Substitutions in a minibinder against a metal-sensitive transcriptional regulator

The target, a metal-sensitive transcriptional regulator from Candidatus Stercoripulliclostridium: MNEACVNKHEYNADVIKRLKRIEGQIKGIVNMVEDGADCDAVLTQMLAAKGALKTVGNIVIKDHLTHCVKESIERGESDVMEAFSSIIEKFIN

The starting 66-residue binder: DDALRRALSLGRELSRSQKRSGRVSKEAREADIAIVDFIIYLLENDGEVDEDDLERIIRRARKFIQ

A model of the two together, with the target as the first chain:
């Protein structure tokens, strides 16, 4: 993605904060595995981290659509719909 | 969800159709913007959508797909 499209909004600070929280969640999972935690417990925590990351991804996607993609479409750029749809589909799957 | 996936697929179909024609009409750009707004709506509502609303957007956009 083009860095110019994502750089200047308050979302950067919010996204970083949320990602750091997820980093802590992942570290906790590492510790659980090292400590021999039950498989069900590890998977439960992995699902929580996966959900949190999806939420952050949705914030990033929404901001990109709002601030970059719509402007490109209004300027008549014909490739923008395919480019954004392709990466977003890969992310949600 | 399925609605988000379908909206994204529709956007890709529109873009490919516009490339084949070599021109993007004002009406086609308006259809593209409507799809983008719908995707934003889905993201704000955790993918929940009235199926009738989804069908309306799909029908509008398919007028521009060849």
């Amino acid at each position: 993605m083009n860095e110019a499209c994502v750089n200047k909004h308050e979302y950067n600070a919010d996204v970083i904060k949320r990602l750091k929280r997820i980093e802590g969640q992942i570290k906790g999972i590492v510790n659980m595995v090292e400590d021999g935690a039950d498989c069900d417990a590890v998977l439960t925590q992995m699902l929580a981290a996966k959900g949190a990351l999806k939420t952050v991804g949705n914030i990033v996607i929404k901001d990109h659509l709002t601030h970059c993609v719509k402007e490109s479409i209004e300027r008549g750029e014909s490739d923008v719909m395919e480019a954004f749809s392709s990466i977003i589909e890969k992310f949600i799957n | 969800d399925d609605a988000l996936r379908r909206a994204l697929s529709l956007g890709r179909e529109l873009s490919r159709s516009q490339k084949r024609s070599g021109r993007v009409s004002k009406e086609a750009r308006e259809a593209d913007i409507a799809i983008v707004d719908f995707i934003i709506y889905l993201l704000e509502n955790d993918g929940e959508v009235d199926e009738d609303d989804l069908e309306r957007i799909i029908r509008r956009a398919r007028k521009f797909i060849q």

The binder began with two helices against a mostly helical site. Its first helix laid L4 and L8 on target S85, I88, E89 and I92, while R12, R16 and K19 formed salt bridges with target D79, E82 and E89. Its second helix packed I33, V36, I39, I40 and L43 along the target stretch from N58 to E74, with binder D37 and E44 pairing with target K70 and K62. All structures and binding effects here are model predictions, and experiments might show something different.

1. The D32G mutant ranked higher than the starting design and was carried forward. In the binder's second helix, the aspartate had rested on target I73, which glycine only grazed. Binder V24 gained contact with target G76 and binder R29 hydrogen-bonded to the backbone of target E74, while binder L43 lost target N58. Removing a carboxylate from beside a hydrophobic side chain may have let this end of the binder settle more comfortably.

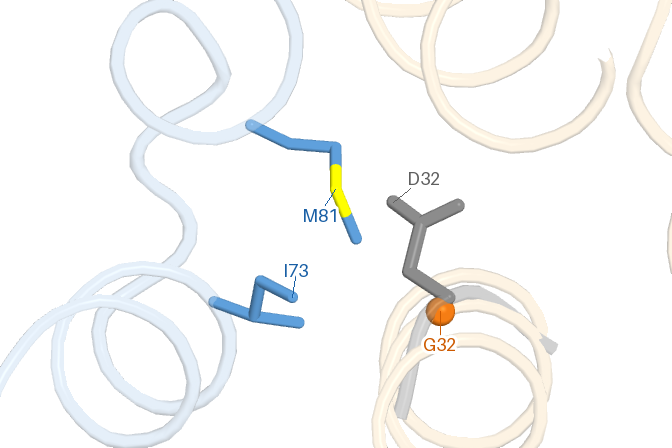
D32G beside target I73 and M81, with the old side chain in gray, the new one in orange and target residues in blue. The close-ups each come from a single predicted structure, whose polar contacts are dashed; some don't hold up in repeat predictions, and the text doesn't count them.

2. G11A, in the first helix, was predicted to be neutral and was not kept. The added methyl group turned a marginal contact with target M81 into packing, and binder S15 gained a hydrogen bond to the backbone of target E82. Evidently there was room for alanine, but little reward.

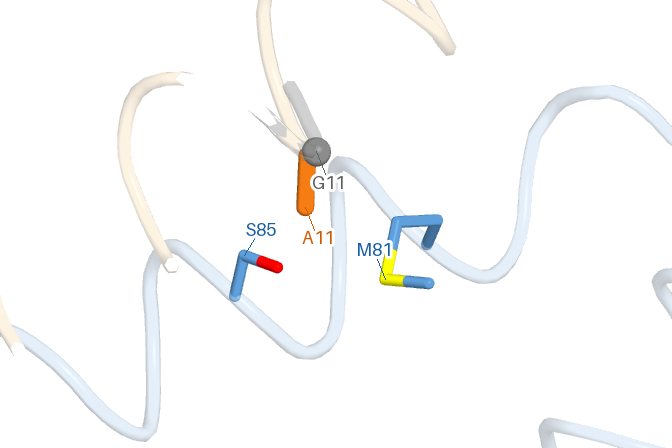
G11A with target M81 and S85.

3. With Q18E, I33V and L43R together, predicted binding was far weaker, and the mutant was discarded. Binder Q18 had just brushed target S78, I33 had lain against target K70, I73 and E74, and L43 against target I61. The mutant could not be placed reliably on the target, so its contacts are unknown. Trimming one hydrophobic contact and putting a charge on another could both be costly, but no single substitution can be blamed.

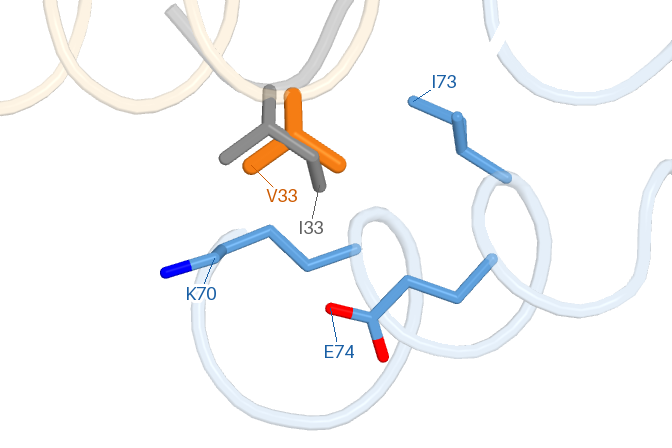
I33V with target K70, I73 and E74.

4. R12K with E44D was predicted to be advantageous, and the pair entered the best design so far. Like the arginine, binder K12 packed on target E82 and S85 and formed a salt bridge with E89. In the second helix, the shorter D44 kept the salt bridge to target K62 but gave up its packing there. Both charge pairings survived, and the contacts do not explain the gain.

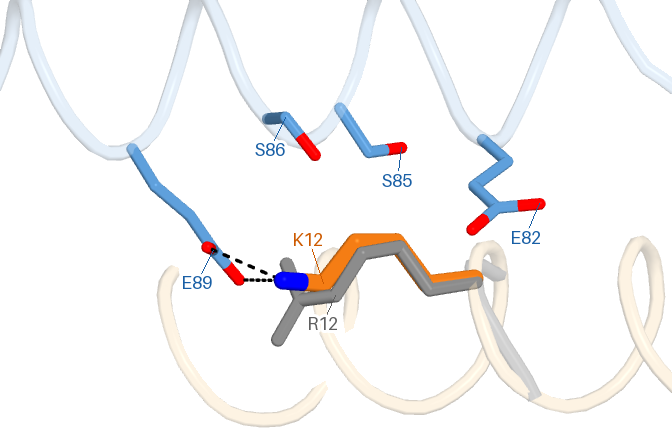
R12K with target E82, S85, S86 and E89.

5. G11A, tried on this new background, again ranked about level and was left out. Alanine packed on target M81 as before, and binder L14, K19 and L43 picked up target M81, D79 and K62, respectively. The extra contacts brought no clear benefit.

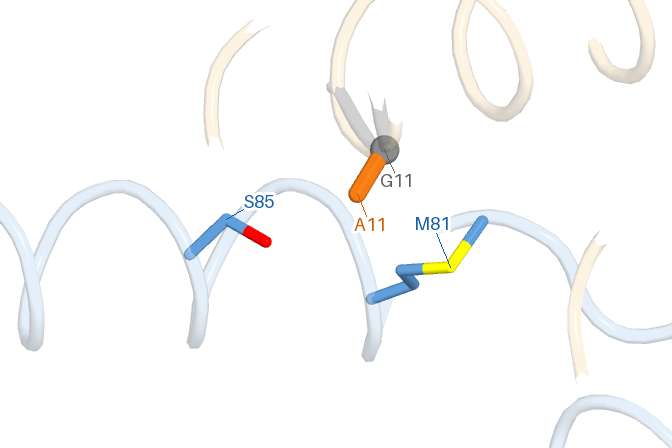
G11A shown against target M81 and S85.

6. Q18I ranked lower, so the glutamine stayed. Isoleucine in the first helix packed on target S78, which glutamine had hardly reached, and binder I35 met target M81. However, binder R29 lost both its hydrogen bond to the backbone of target E74 and its contact with G76. A branched hydrophobic group beside this polar loop may have unsettled the neighbouring contacts.

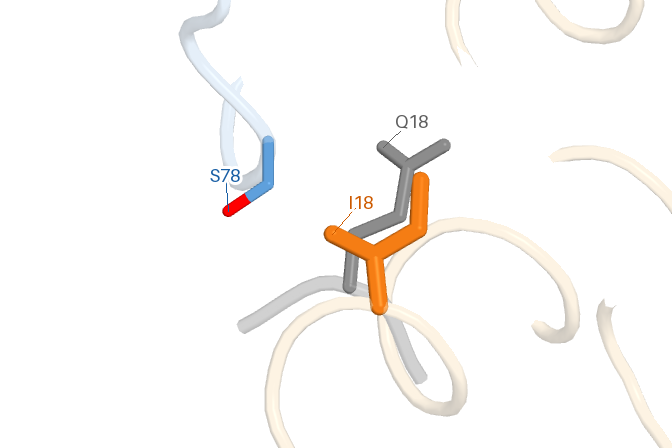
Q18I with target S78.

7. When R5K, K12R and L43Y were combined, the modelled interface deteriorated, and none was retained. Binder K5 packed on target I92, where arginine had made only glancing contact, and the restored R12 made the same contacts as lysine. Y43 reached target N58 as well as I61, and binder I40 gained target T66. These added contacts do not account for the decline, and the three effects cannot be separated.

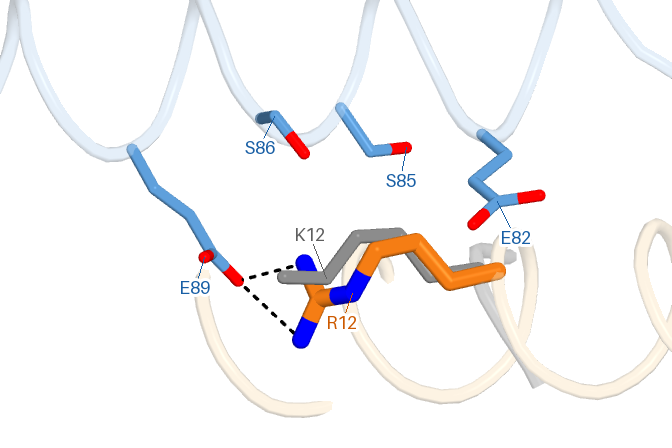
K12R with target E82, S85, S86 and E89.

8. K63R left the ranking essentially unchanged and was set aside. This position in the binder's third helix made no lasting target contact with either side chain, and its charge was conserved. Elsewhere, binder L43 gained target K62 while binder R29 lost target G76.

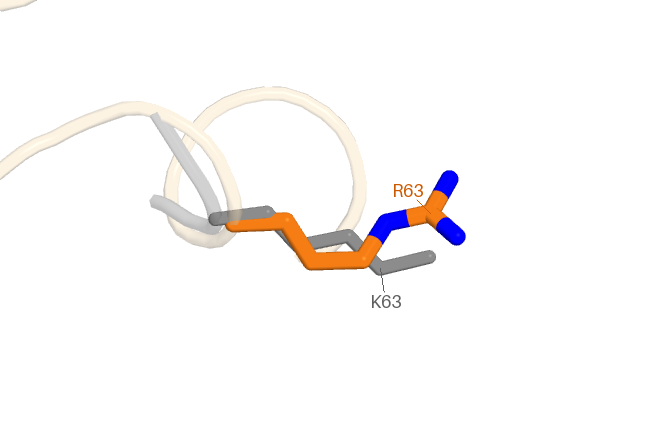
K63R, with no target residue close enough to be drawn.

9. L8N was predicted to be tolerated, though without a gain, so it was not adopted. Leucine in the first helix had packed on target S85, I88 and E89. Asparagine kept the first two and hydrogen-bonded to both the side chain and the backbone of S85. Binder K12 also gained a hydrogen bond to target S86 while losing its packing on E82. Polar contacts may have compensated for the lost hydrophobic surface.

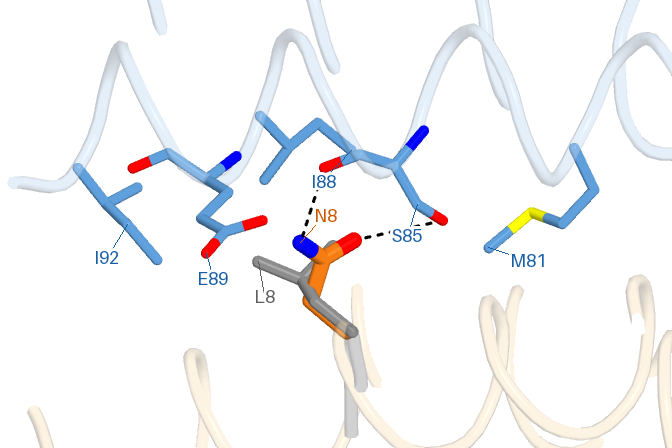
L8N with target M81, S85, I88, E89 and I92.

10. G11A, S15G and K63R together were predicted to be beneficial, and all three were carried forward. Glycine gave up the serine's hydrogen bond to the backbone of target S78 and its packing on E82. Binder A11 now packed on target F84, as did binder V36, while binder L14 reached target M81 and the backbone of L8 hydrogen-bonded to target S85. R63 stayed clear of the target. Since G11A and K63R had each been neutral alone, removing the serine may have let the helix seat against the hydrophobic M81 and F84. S15G was never tested alone, however, so the gain belongs to the combination.

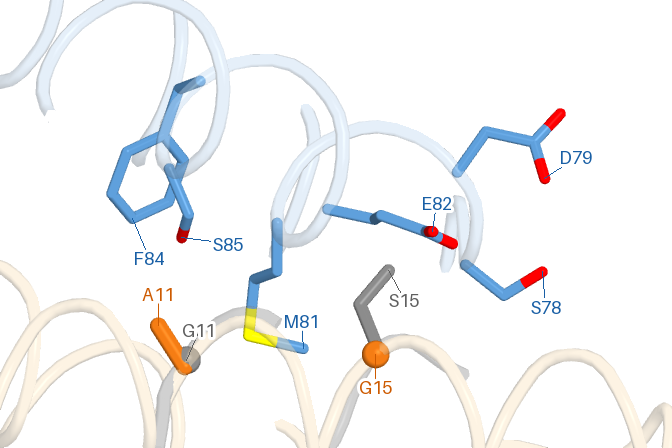
S15G and G11A with target S78, D79, M81, E82, F84 and S85.

11. A34Q made no appreciable difference to predicted binding and was dropped. Although it lay in the second helix, neither side chain engaged the target. Binder L8 lost its backbone hydrogen bond to target S85, and binder K12 its packing on target E82 and S85, at no apparent cost.

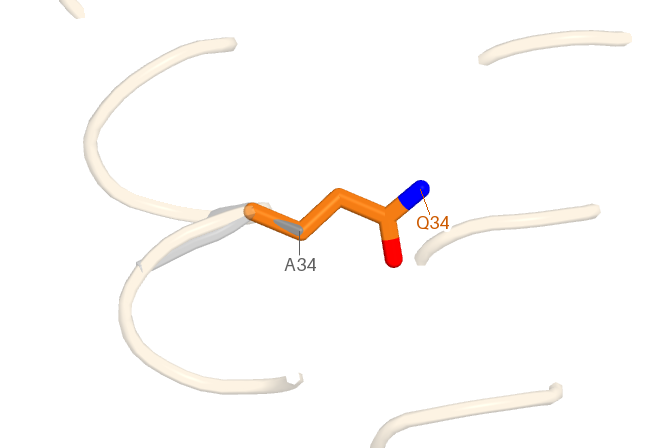
A34Q, with no target residue near enough to show.

12. A31V, also in the second helix, was predicted to be neutral, and alanine was retained. Neither residue held a contact with the target. Binder V24 gained target S78, and the same L8 and K12 contacts disappeared as in the previous mutant, suggesting that they were dispensable.

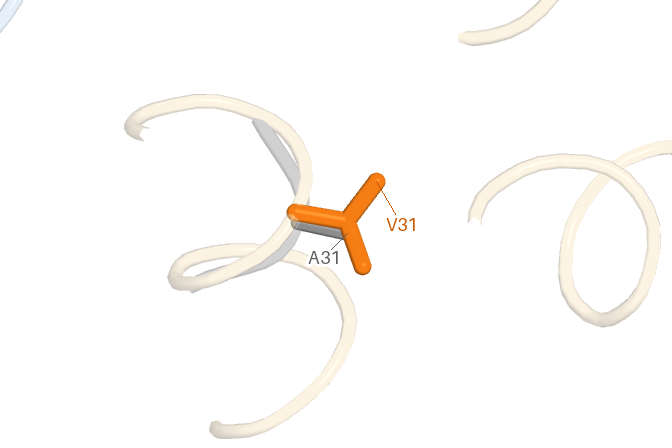
A31V, with no target residue within drawing range.

13. Combining E13R, V49G and R62E strengthened predicted binding and gave a new best design so far. These binder positions, in the first helix, a loop and the third helix, made no persistent target contact before or after. Elsewhere, binder L8 gained target I92, Q18 packed on target S78 and K19 formed a salt bridge with target E82, while the same L8 and K12 contacts lapsed again. The effect was presumably indirect, perhaps through the binder's charge distribution or loop geometry, and cannot be assigned to one substitution.

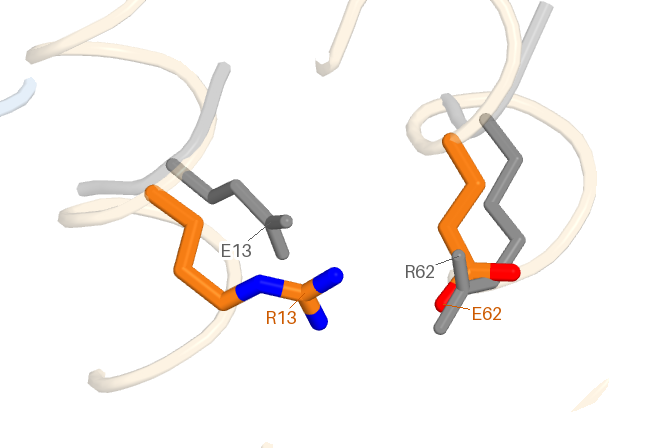
E13R and R62E, with no target residue close enough to appear.

14. With L42A the modelled interface improved, and the substitution was kept. Neither leucine nor alanine at this second-helix position bore on the target, and the only new contact was binder R5 packing on target I92. A smaller side chain may have adjusted how the binder's own helices fitted together, but the contacts alone offer little explanation.

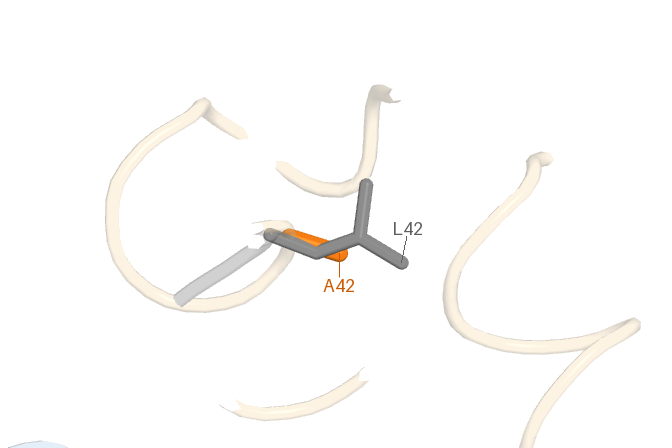
L42A, with no target residue near enough to be drawn.

15. R29Y was predicted to be deleterious and was rejected. Near the start of the second helix, arginine had packed on target I73, E74 and G76 and hydrogen-bonded to the backbone of E74. Tyrosine kept only G76. Binder Q18 also lost target S78, and binder K19 its packing on target D79 and E82. A long, flexible, positive donor probably suits the exposed carbonyls at the end of this target helix better than a rigid ring does.

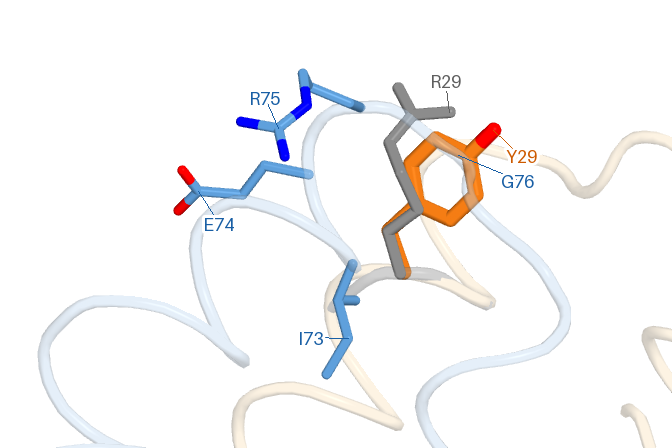
R29Y with target I73, E74, R75 and G76.

16. R23S, K26E and Y41E together ranked about the same as the best design so far and were not taken up. None of these binder positions, one in a loop and two in the second helix, held a target contact in either form. That may be why a sizeable shift toward negative charge mattered so little.

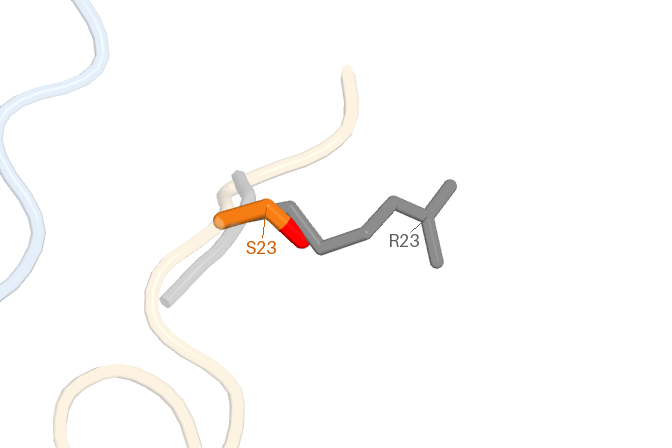
R23S, with no target residue close enough to show.

17. K26E alone was likewise predicted to be neutral and was not kept. Neither lysine nor glutamate engaged the target, consistent with an exposed binder position that accepts either charge.

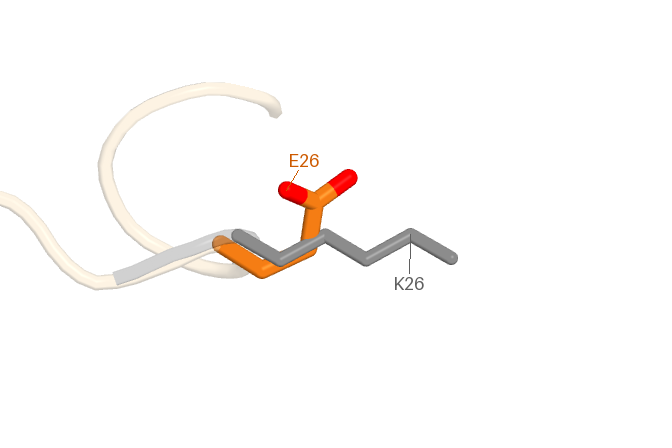
K26E, with no target residue within drawing range.

The best design overall was mutant 14, carrying G11A, R12K, E13R, S15G, D32G, L42A, E44D, V49G, R62E and K63R. It ranked far higher than the start, with a confidently predicted interface.

Its sequence: DDALRRALSLAKRLGRSQKRSGRVSKEAREAGIAIVDFIIYALDNDGEGDEDDLERIIRRAERFIQ

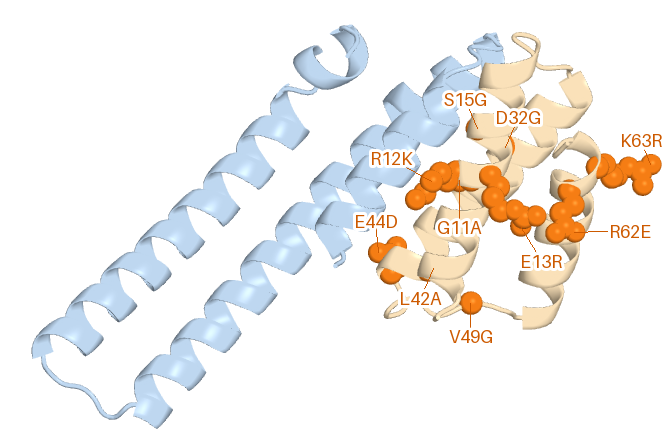
The whole final complex, with the target in pale blue, the binder in pale orange and the side chains that differ from the start as orange spheres.

For this target, the predictions favor a hydrophobic centre edged with complementary charges. Binder I33, V36, I39, I40 and L43 cover target I61, L65, I73 and F84, while L4 and L8 cover target I88 and I92, although asparagine also serves at position 8. Positive side chains at binder 12, 16 and 19 meet target E89 and E82, and negative ones at 37 and 44 meet target K70 and K62. Arginine at 29 grips the backbone of target E74, and arginine at 5 reaches target I92 and N93.

The predictions also favor small binder residues in places: glycine at 32, alanine at 42 and, as part of a combination, alanine at 11 with glycine at 15. They argue against tyrosine at 29 and isoleucine at 18. Arginine or tyrosine at 43 and valine at 33 call for caution, although they appeared only alongside other substitutions. Extra contacts alone were a poor guide to ranking, and some gains came from positions with no steady contact with the target.